Shaping a nanobody against a Chloroflexota cupin

Our target is an (S)-ureidoglycine aminohydrolase cupin domain-containing protein from Chloroflexota, or possibly one domain of it.

Here is the target sequence: MSNQDGLIRSIDPHSAVLDSWPITERDILQGTPAASGKVLWQSDNQCLLNGVWSCTPGSFEFDFTWDETIYFINGRVEISDESGHSQIYNGGDYIHITKGTKTVWKVKQKILKVFYIRSDDPVVF

The binder is a nanobody of 115 residues, which starts as: QVQLQESGGGLVQAGGSLRLSCAASGSDLSDYAVTWYRQAPGKQREWVATMTTSGKLLYASSVEGRFTLSRDNAKNTVYLQMNSLKPEDTAVYYCNLQQRMRRYWGQGTQVTVSS

Backbone model:
Amino acid sequence: MSNQDGLIRSIDPHSAVLDSWPITERDILQGTPAASGKVLWQSDNQCLLNGVWSCTPGSFEFDFTWDETIYFINGRVEISDESGHSQIYNGGDYIHITKGTKTVWKVKQKILKVFYIRSDDPVVF
Amino acid sequence: QVQLQESGGGLVQAGGSLRLSCAASGSDLSDYAVTWYRQAPGKQREWVATMTTSGKLLYASSVEGRFTLSRDNAKNTVYLQMNSLKPEDTAVYYCNLQQRMRRYWGQGTQVTVSS
């Protein structure tokens, strides 16, 4: 497709068909959160990528082995870390999670977000 | 449940070779990106090499040209061939499987390169 090789790429996050991105079962703390997503672009060395992600209600742990910048389009999630920080985020919130942060996500209303990942290692989606 | 078993580590003299194996059970290895990491005492875990789900091979600059990834689908196993080993390659080597948000780790295999 010509747009995938072009200088400008796009996804409409509201209408895009997202692929299932299951969460590791032992990381799930409560419920049956179902994650899905789609990569918009990834660098040739696979250390940079961006895309769209969605997740249904539930709780899970996630160890960020990369830096991630997130804009929440809609939904409601509580994110906490090992330092005792905990905050609820909603649509319109823009956050950065630094590599090395161990988090707990409590998705209260289905999340839709866009993200940008920068990693020191290849990230494979 | 997915389980990983690394093997093939050991003691080798500088300039020697070893082949590490990462064998998986409970899932088809070809559905995952397979990554080798290593960790020396007192150091952070370091990326070594990745075979993507499409079979693309990626290497850290410190090992490129010396280490080679390969796969045997019949044995559900990925290999890391390590040639021209240096004392700096001494570490515990870990196999990691990644499929999107799913991640699984092995327990590691020790590689020791004597000078």

The site on the target takes in a stretch from Trp21 to Glu25, the strand aromatics Trp53, Phe60 and Phe62, a loop bearing Asp44 and Gln46, and another loop from Asp121 to Phe125. Numbering is sequential along each chain, with no antibody scheme. Every structure here is computed, as is every verdict on whether a change strengthens, weakens or maintains binding.

We begin with three replacements in the nanobody: Lys56Arg in CDR2, and Gln98Ile and Arg102Ile in CDR3. Predicted affinity decreases sharply. Originally, Lys56 and Gln98 hydrogen bond to the target backbone at Asp44 and Val124 respectively, and Arg102 rests on target Pro22. The variant cannot be placed reliably, so we cannot tell which change matters. We keep the starting design.

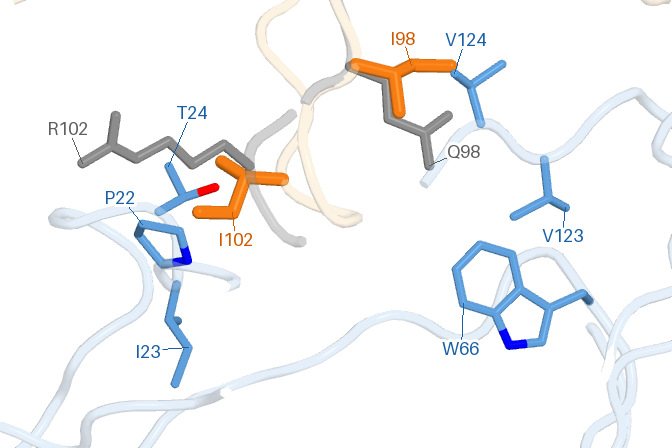
Gln98Ile and Arg102Ile are laid onto the earlier pose, with old side chains gray, new ones orange, and target residues such as Pro22 and Val124 blue. Only one of the repeated predictions is pictured each time, with dashes for its possible hydrogen bonds; the discussion ignores those that don't recur across predictions.

Round two tries Arg103Ser in CDR3, and it scores far below the starting design. The arginine lies against target Phe62 and hydrogen bonds to the backbone of Asp63, while its own backbone bonds to Thr24. No trustworthy pose emerges for the variant, but serine is presumably too short to keep the side-chain contacts.

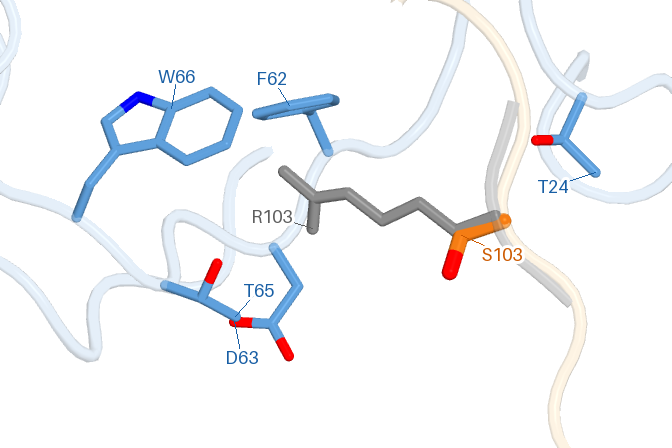
Arg103Ser is overlaid on the earlier pose beside target Thr24, Phe62 and Asp63.

In round three, Gln98Ile comes alone and is predicted to bind far worse, with no dependable pose. Isoleucine has no polar group to take over glutamine's hydrogen bond to the backbone of target Val124, which may be important to this version of CDR3. This replacement could by itself account for round one.

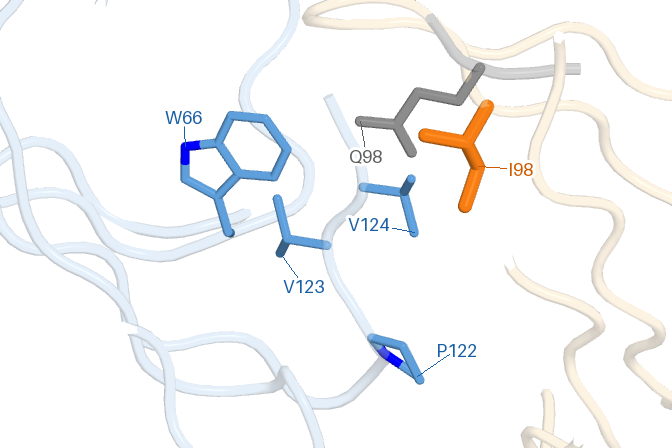
Gln98Ile appears with target Pro122, Val123 and Val124.

Round four brings Ser54Glu in CDR2, and predicted affinity increases. The serine has no stable contact, and the longer glutamate only grazes target Gln46. Elsewhere, binder Arg45 gains a salt bridge to target Asp63 and binder Trp105 settles on Thr65, while Lys56 loses its bond to target Asp44. The benefit may therefore be indirect. This becomes the best design so far.

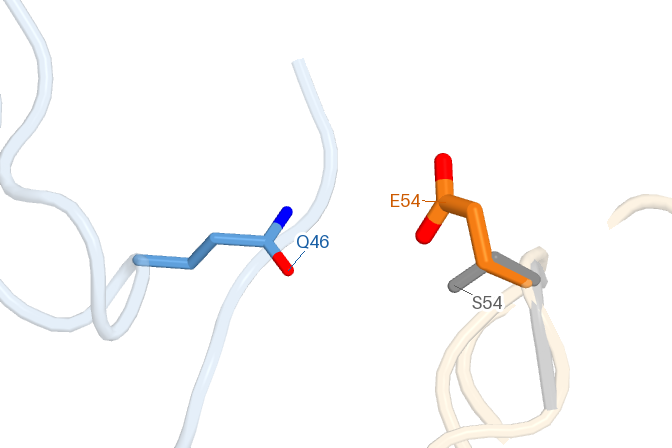
Ser54Glu is shown near target Gln46, with the old binder laid onto the new pose.

Round five adds Leu29Val in CDR1, Thr53Arg in CDR2 and Arg102Ala in CDR3. The result scores below the best design so far and is set aside. Position 29 has no lasting contact either way. Thr53 packs against target Val124, whereas arginine merely brushes Phe125, and alanine at 102 only skims Pro22 and Thr24. The binder regains contacts with target Asp44 and Gln46, but loses those gained in round four and a backbone bond between its Arg100 and target Val124. Thinner packing is a plausible cause.

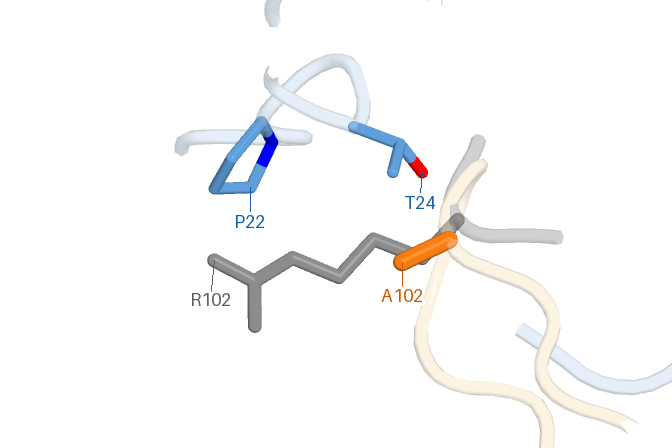
Arg102Ala is drawn with target Pro22 and Thr24.

Round six returns to Arg103Ser, now alongside Glu54, and predicted affinity again decreases steeply. This time we have a pose to read. Serine keeps the backbone bond to target Thr24 but gives up the arginine's packing on Phe62 and Trp66 and its hydrogen bonds to Asp63 and Thr65. The binder's Val2, Tyr37 and Arg45 also lose polar contacts, and gains at Lys56, Leu58 and Arg100 apparently fail to compensate. With these CDR3 neighbours, the long side chain seems to matter.

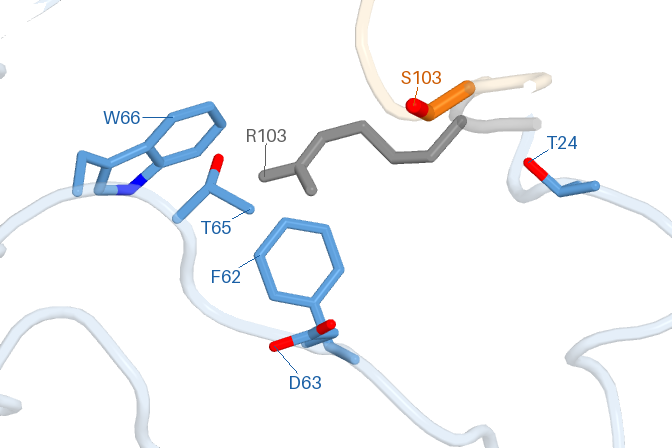
Arg103Ser is seen among target Thr24, Phe62, Asp63, Thr65 and Trp66.

Round seven combines Arg100Asp, Arg102Ile and Arg103Lys, and the variant is predicted to bind much worse. Arg100 had been lying against target Trp21 and Phe125, aromatic surfaces that a short, charged aspartate may suit poorly. Lysine keeps the charge at 103 but lacks arginine's broad hydrogen-bonding tip. Without a reliable pose, these remain guesses.

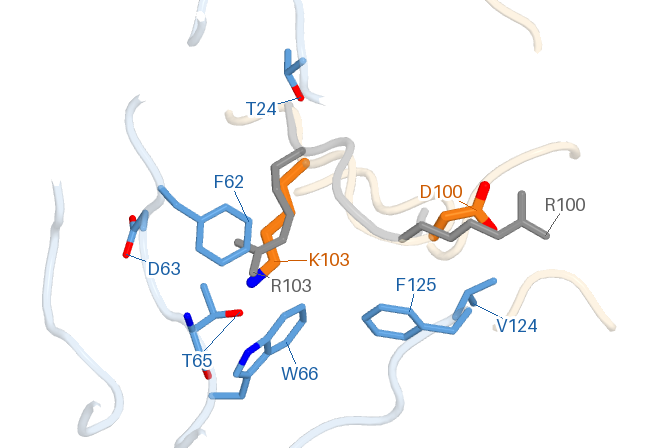
Arg103Lys and Arg100Asp are laid onto the earlier pose near target Phe62, Asp63 and Phe125.

In round eight we have Gln98Tyr, Arg100Trp and Met101Val, which together score far below the best design so far. Binder Met101 nestles among target Trp21, Ile23, Trp53 and Phe62. Valine would probably underfill that hydrophobic pocket, and the new rings could crowd the loop. The variant finds no convincing placement, so the blame stays shared.

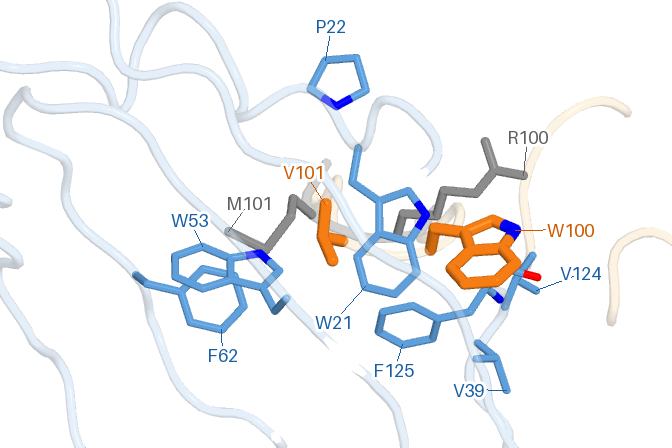
Met101Val and Arg100Trp are overlaid on the earlier pose with target Trp21, Trp53, Phe62 and Phe125.

Round nine makes Thr50Ile in CDR2, with Gln98Ile and Arg100His. Predicted affinity decreases by a large margin. Ile50 keeps contact with target Pro122 and adds Val124, Ile98 also leans on Val124, and His100 sits against Trp21 and Phe125, hydrogen bonding to the former. But the pose moves, positions 98 and 100 lose their bonds to the Val124 backbone, and binder Val2, Tyr37 and Arg45 lose their polar partners. The new contacts seem a poor trade.

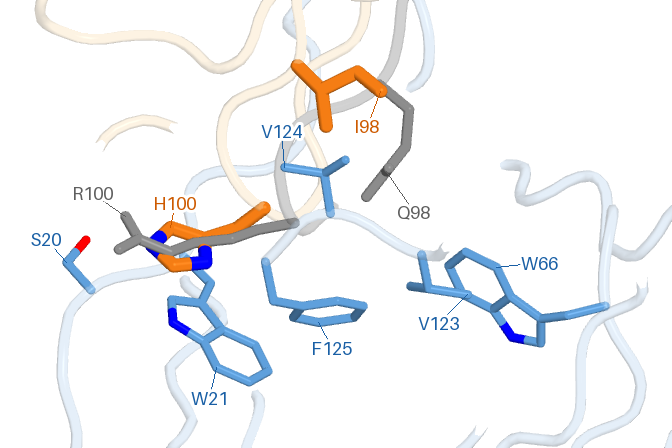
Arg100His and Gln98Ile are shown with target Trp21, Val124 and Phe125.

Round ten is a single replacement, Met101Trp, and it is predicted to bind far worse. No credible pose remains. Methionine is slender and flexible, able to bend between target Ile23, Trp53 and Phe62, and a likely reading is that a rigid indole cannot fit there, hydrophobic though it is.

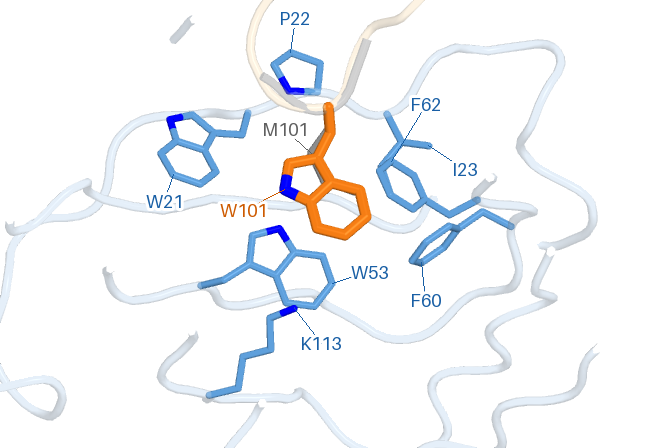
Met101Trp is surrounded by target Trp21, Ile23, Trp53, Phe60 and Phe62.

Round eleven pairs Gln98Lys with Arg102Ala, and scores far below the best design so far. At stake are the glutamine's contacts with target Val123 and Val124 and the arginine's packing on Pro22. Disturbing both may unsettle CDR3, though the variant's pose is too uncertain to say. We still carry only Ser54Glu.

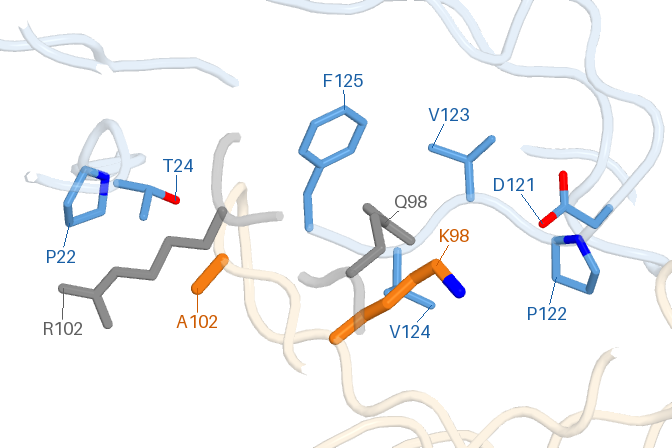
Gln98Lys and Arg102Ala appear beside target Pro22, Thr24, Val123 and Val124.

Round twelve brings Arg100Gly, Arg102Ala and Arg103Ser, and predicted affinity increases greatly. The nanobody shifts its pose. Gly100 barely meets the target, but Met101 and Ala102 now form backbone-to-backbone hydrogen bonds with target Pro22. Ala102 packs against Pro22 and Thr24, and Ser103 retains the backbone bond to Thr24. Binder Gln99 and Leu58 gain packing on target Pro22 and Gln46 respectively, while the polar contacts of binder Val2, Tyr37 and Arg45 go.

Remember that Arg103Ser alone was very costly twice. Perhaps shedding the arginines together, with glycine's flexibility, lets the CDR3 backbone lie close along the target. The credit belongs to the combination, and all three replacements carry forward.

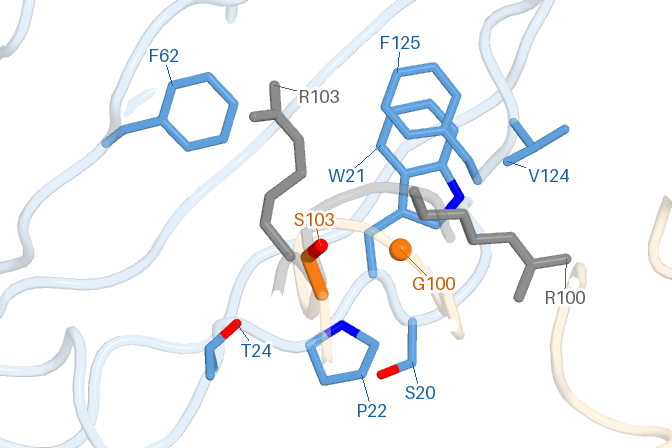
Arg103Ser and Arg100Gly are drawn with target Trp21, Pro22, Thr24, Phe62 and Phe125.

Round thirteen tries Lys56Asp, Gly100Asn and Tyr104Leu. This variant is predicted to bind much worse and cannot be positioned with confidence. Lys56 had again been hydrogen bonding to the backbone of target Asp44, a donor role aspartate cannot fill. Leucine cannot reproduce Tyr104's bond to target Glu25, and asparagine may resist a loop shape that glycine allows. Any of these could contribute.

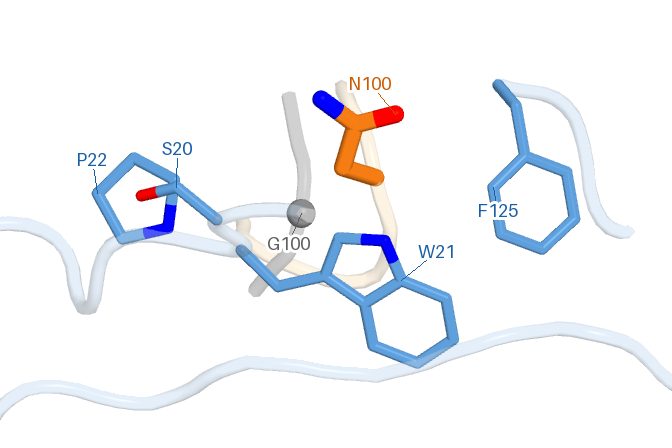
Gly100Asn is shown near target Trp21, Pro22 and Phe125.

With Gln99Glu and Tyr104Leu in round fourteen, predicted affinity decreases. Glutamate rests on target Pro22 just as glutamine does. But where tyrosine covers target Thr24 and hydrogen bonds to Glu25, leucine makes no consistent contact. That points to the missing ring and hydroxyl, although the new charge at 99 could also count. Neither replacement is kept.

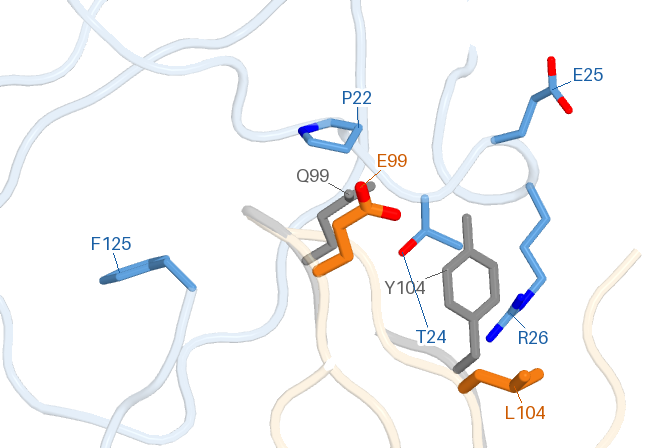
Gln99Glu and Tyr104Leu are seen with target Pro22, Thr24 and Glu25.

Round fifteen introduces Thr53Arg and Gln98Lys. The pair scores above the best design so far, and both are kept. The contacts do not explain why: before and after, position 53 brushes target Phe125 and position 98 packs against Val124. Added positive charge might suit this rather acidic site. Both replacements appeared earlier in losing combinations, but by now Gln98 no longer has a hydrogen bond to Val124 to lose.

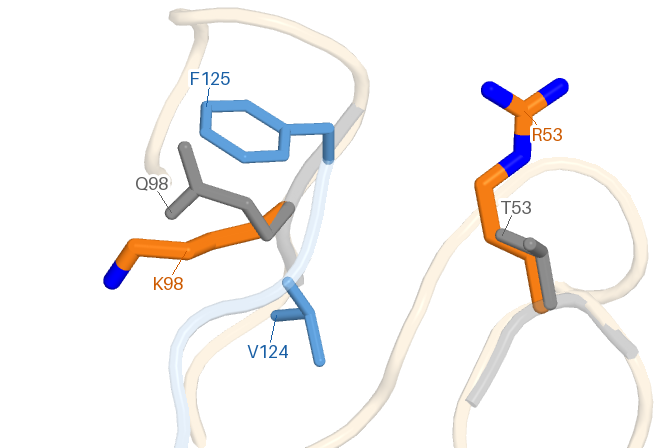
Gln98Lys and Thr53Arg are drawn beside target Val124 and Phe125.

Round sixteen makes Gly100Ser, Ala102Leu and Ser103Gly, and predicted affinity decreases sharply. Ser100 meets target Trp21 and Leu102 meets Pro22, but the backbone bonds from binder positions 101 and 102 to Pro22, and from 103 to Thr24, vanish. Gln99 comes off target Pro22, and Met101 off Phe60. Larger side chains may be holding the loop away, or glycine at 103 may loosen it.

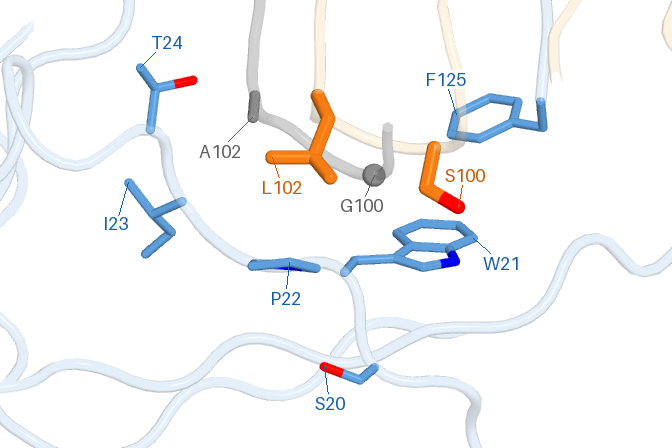
Gly100Ser and Ala102Leu appear with target Trp21, Pro22, Ile23 and Thr24.

The overall best is therefore the design from round fifteen, which is predicted to bind far better than the start and has a confidently modelled interface. It carries Thr53Arg, Ser54Glu, Gln98Lys, Arg100Gly, Arg102Ala and Arg103Ser.

Its sequence is: QVQLQESGGGLVQAGGSLRLSCAASGSDLSDYAVTWYRQAPGKQREWVATMTREGKLLYASSVEGRFTLSRDNAKNTVYLQMNSLKPEDTAVYYCNLKQGMASYWGQGTQVTVSS

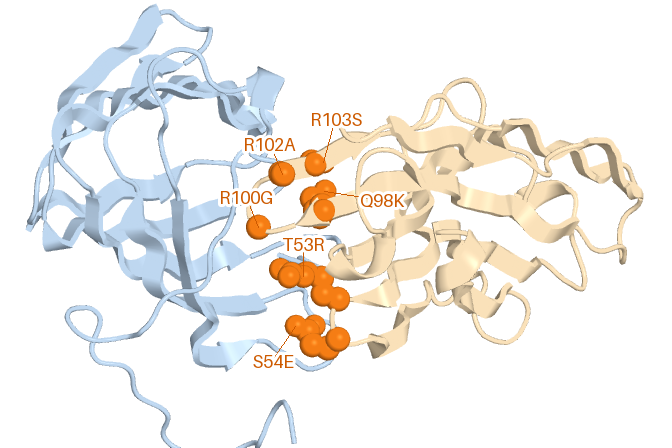
The whole complex shows the target in pale blue and the binder in pale orange, with side chains that differ from the start as orange spheres.

So what does this target want from a binder? The predictions favor a CDR3 whose backbone hydrogen bonds to target Pro22 and Thr24, with a flexible, hydrophobic methionine at 101 reaching Ile23, Trp53, Phe60 and Phe62. Around that anchor they favor small residues adopted together: Gly100, Ala102 and Ser103. Binder Tyr104 supplies a ring and hydroxyl for target Thr24 and Glu25, and Gln99 covers Pro22. Target Val124 is met by binder Ala33 and a long, polar-tipped side chain at 98. Binder Trp47 and Leu58 add hydrophobic packing around target Pro122, and Lys56 offers a donor to the backbone of Asp44.

The predictions disfavor tryptophan at 101, isoleucine at 98, and shortening 103 while its arginine neighbours remain. Combinations that shrink Met101, remove Tyr104, or put bulk back at 100 and 102 also fare poorly. And each preference comes with a context, because the same replacement can belong to a losing design in one loop and a winning design in another.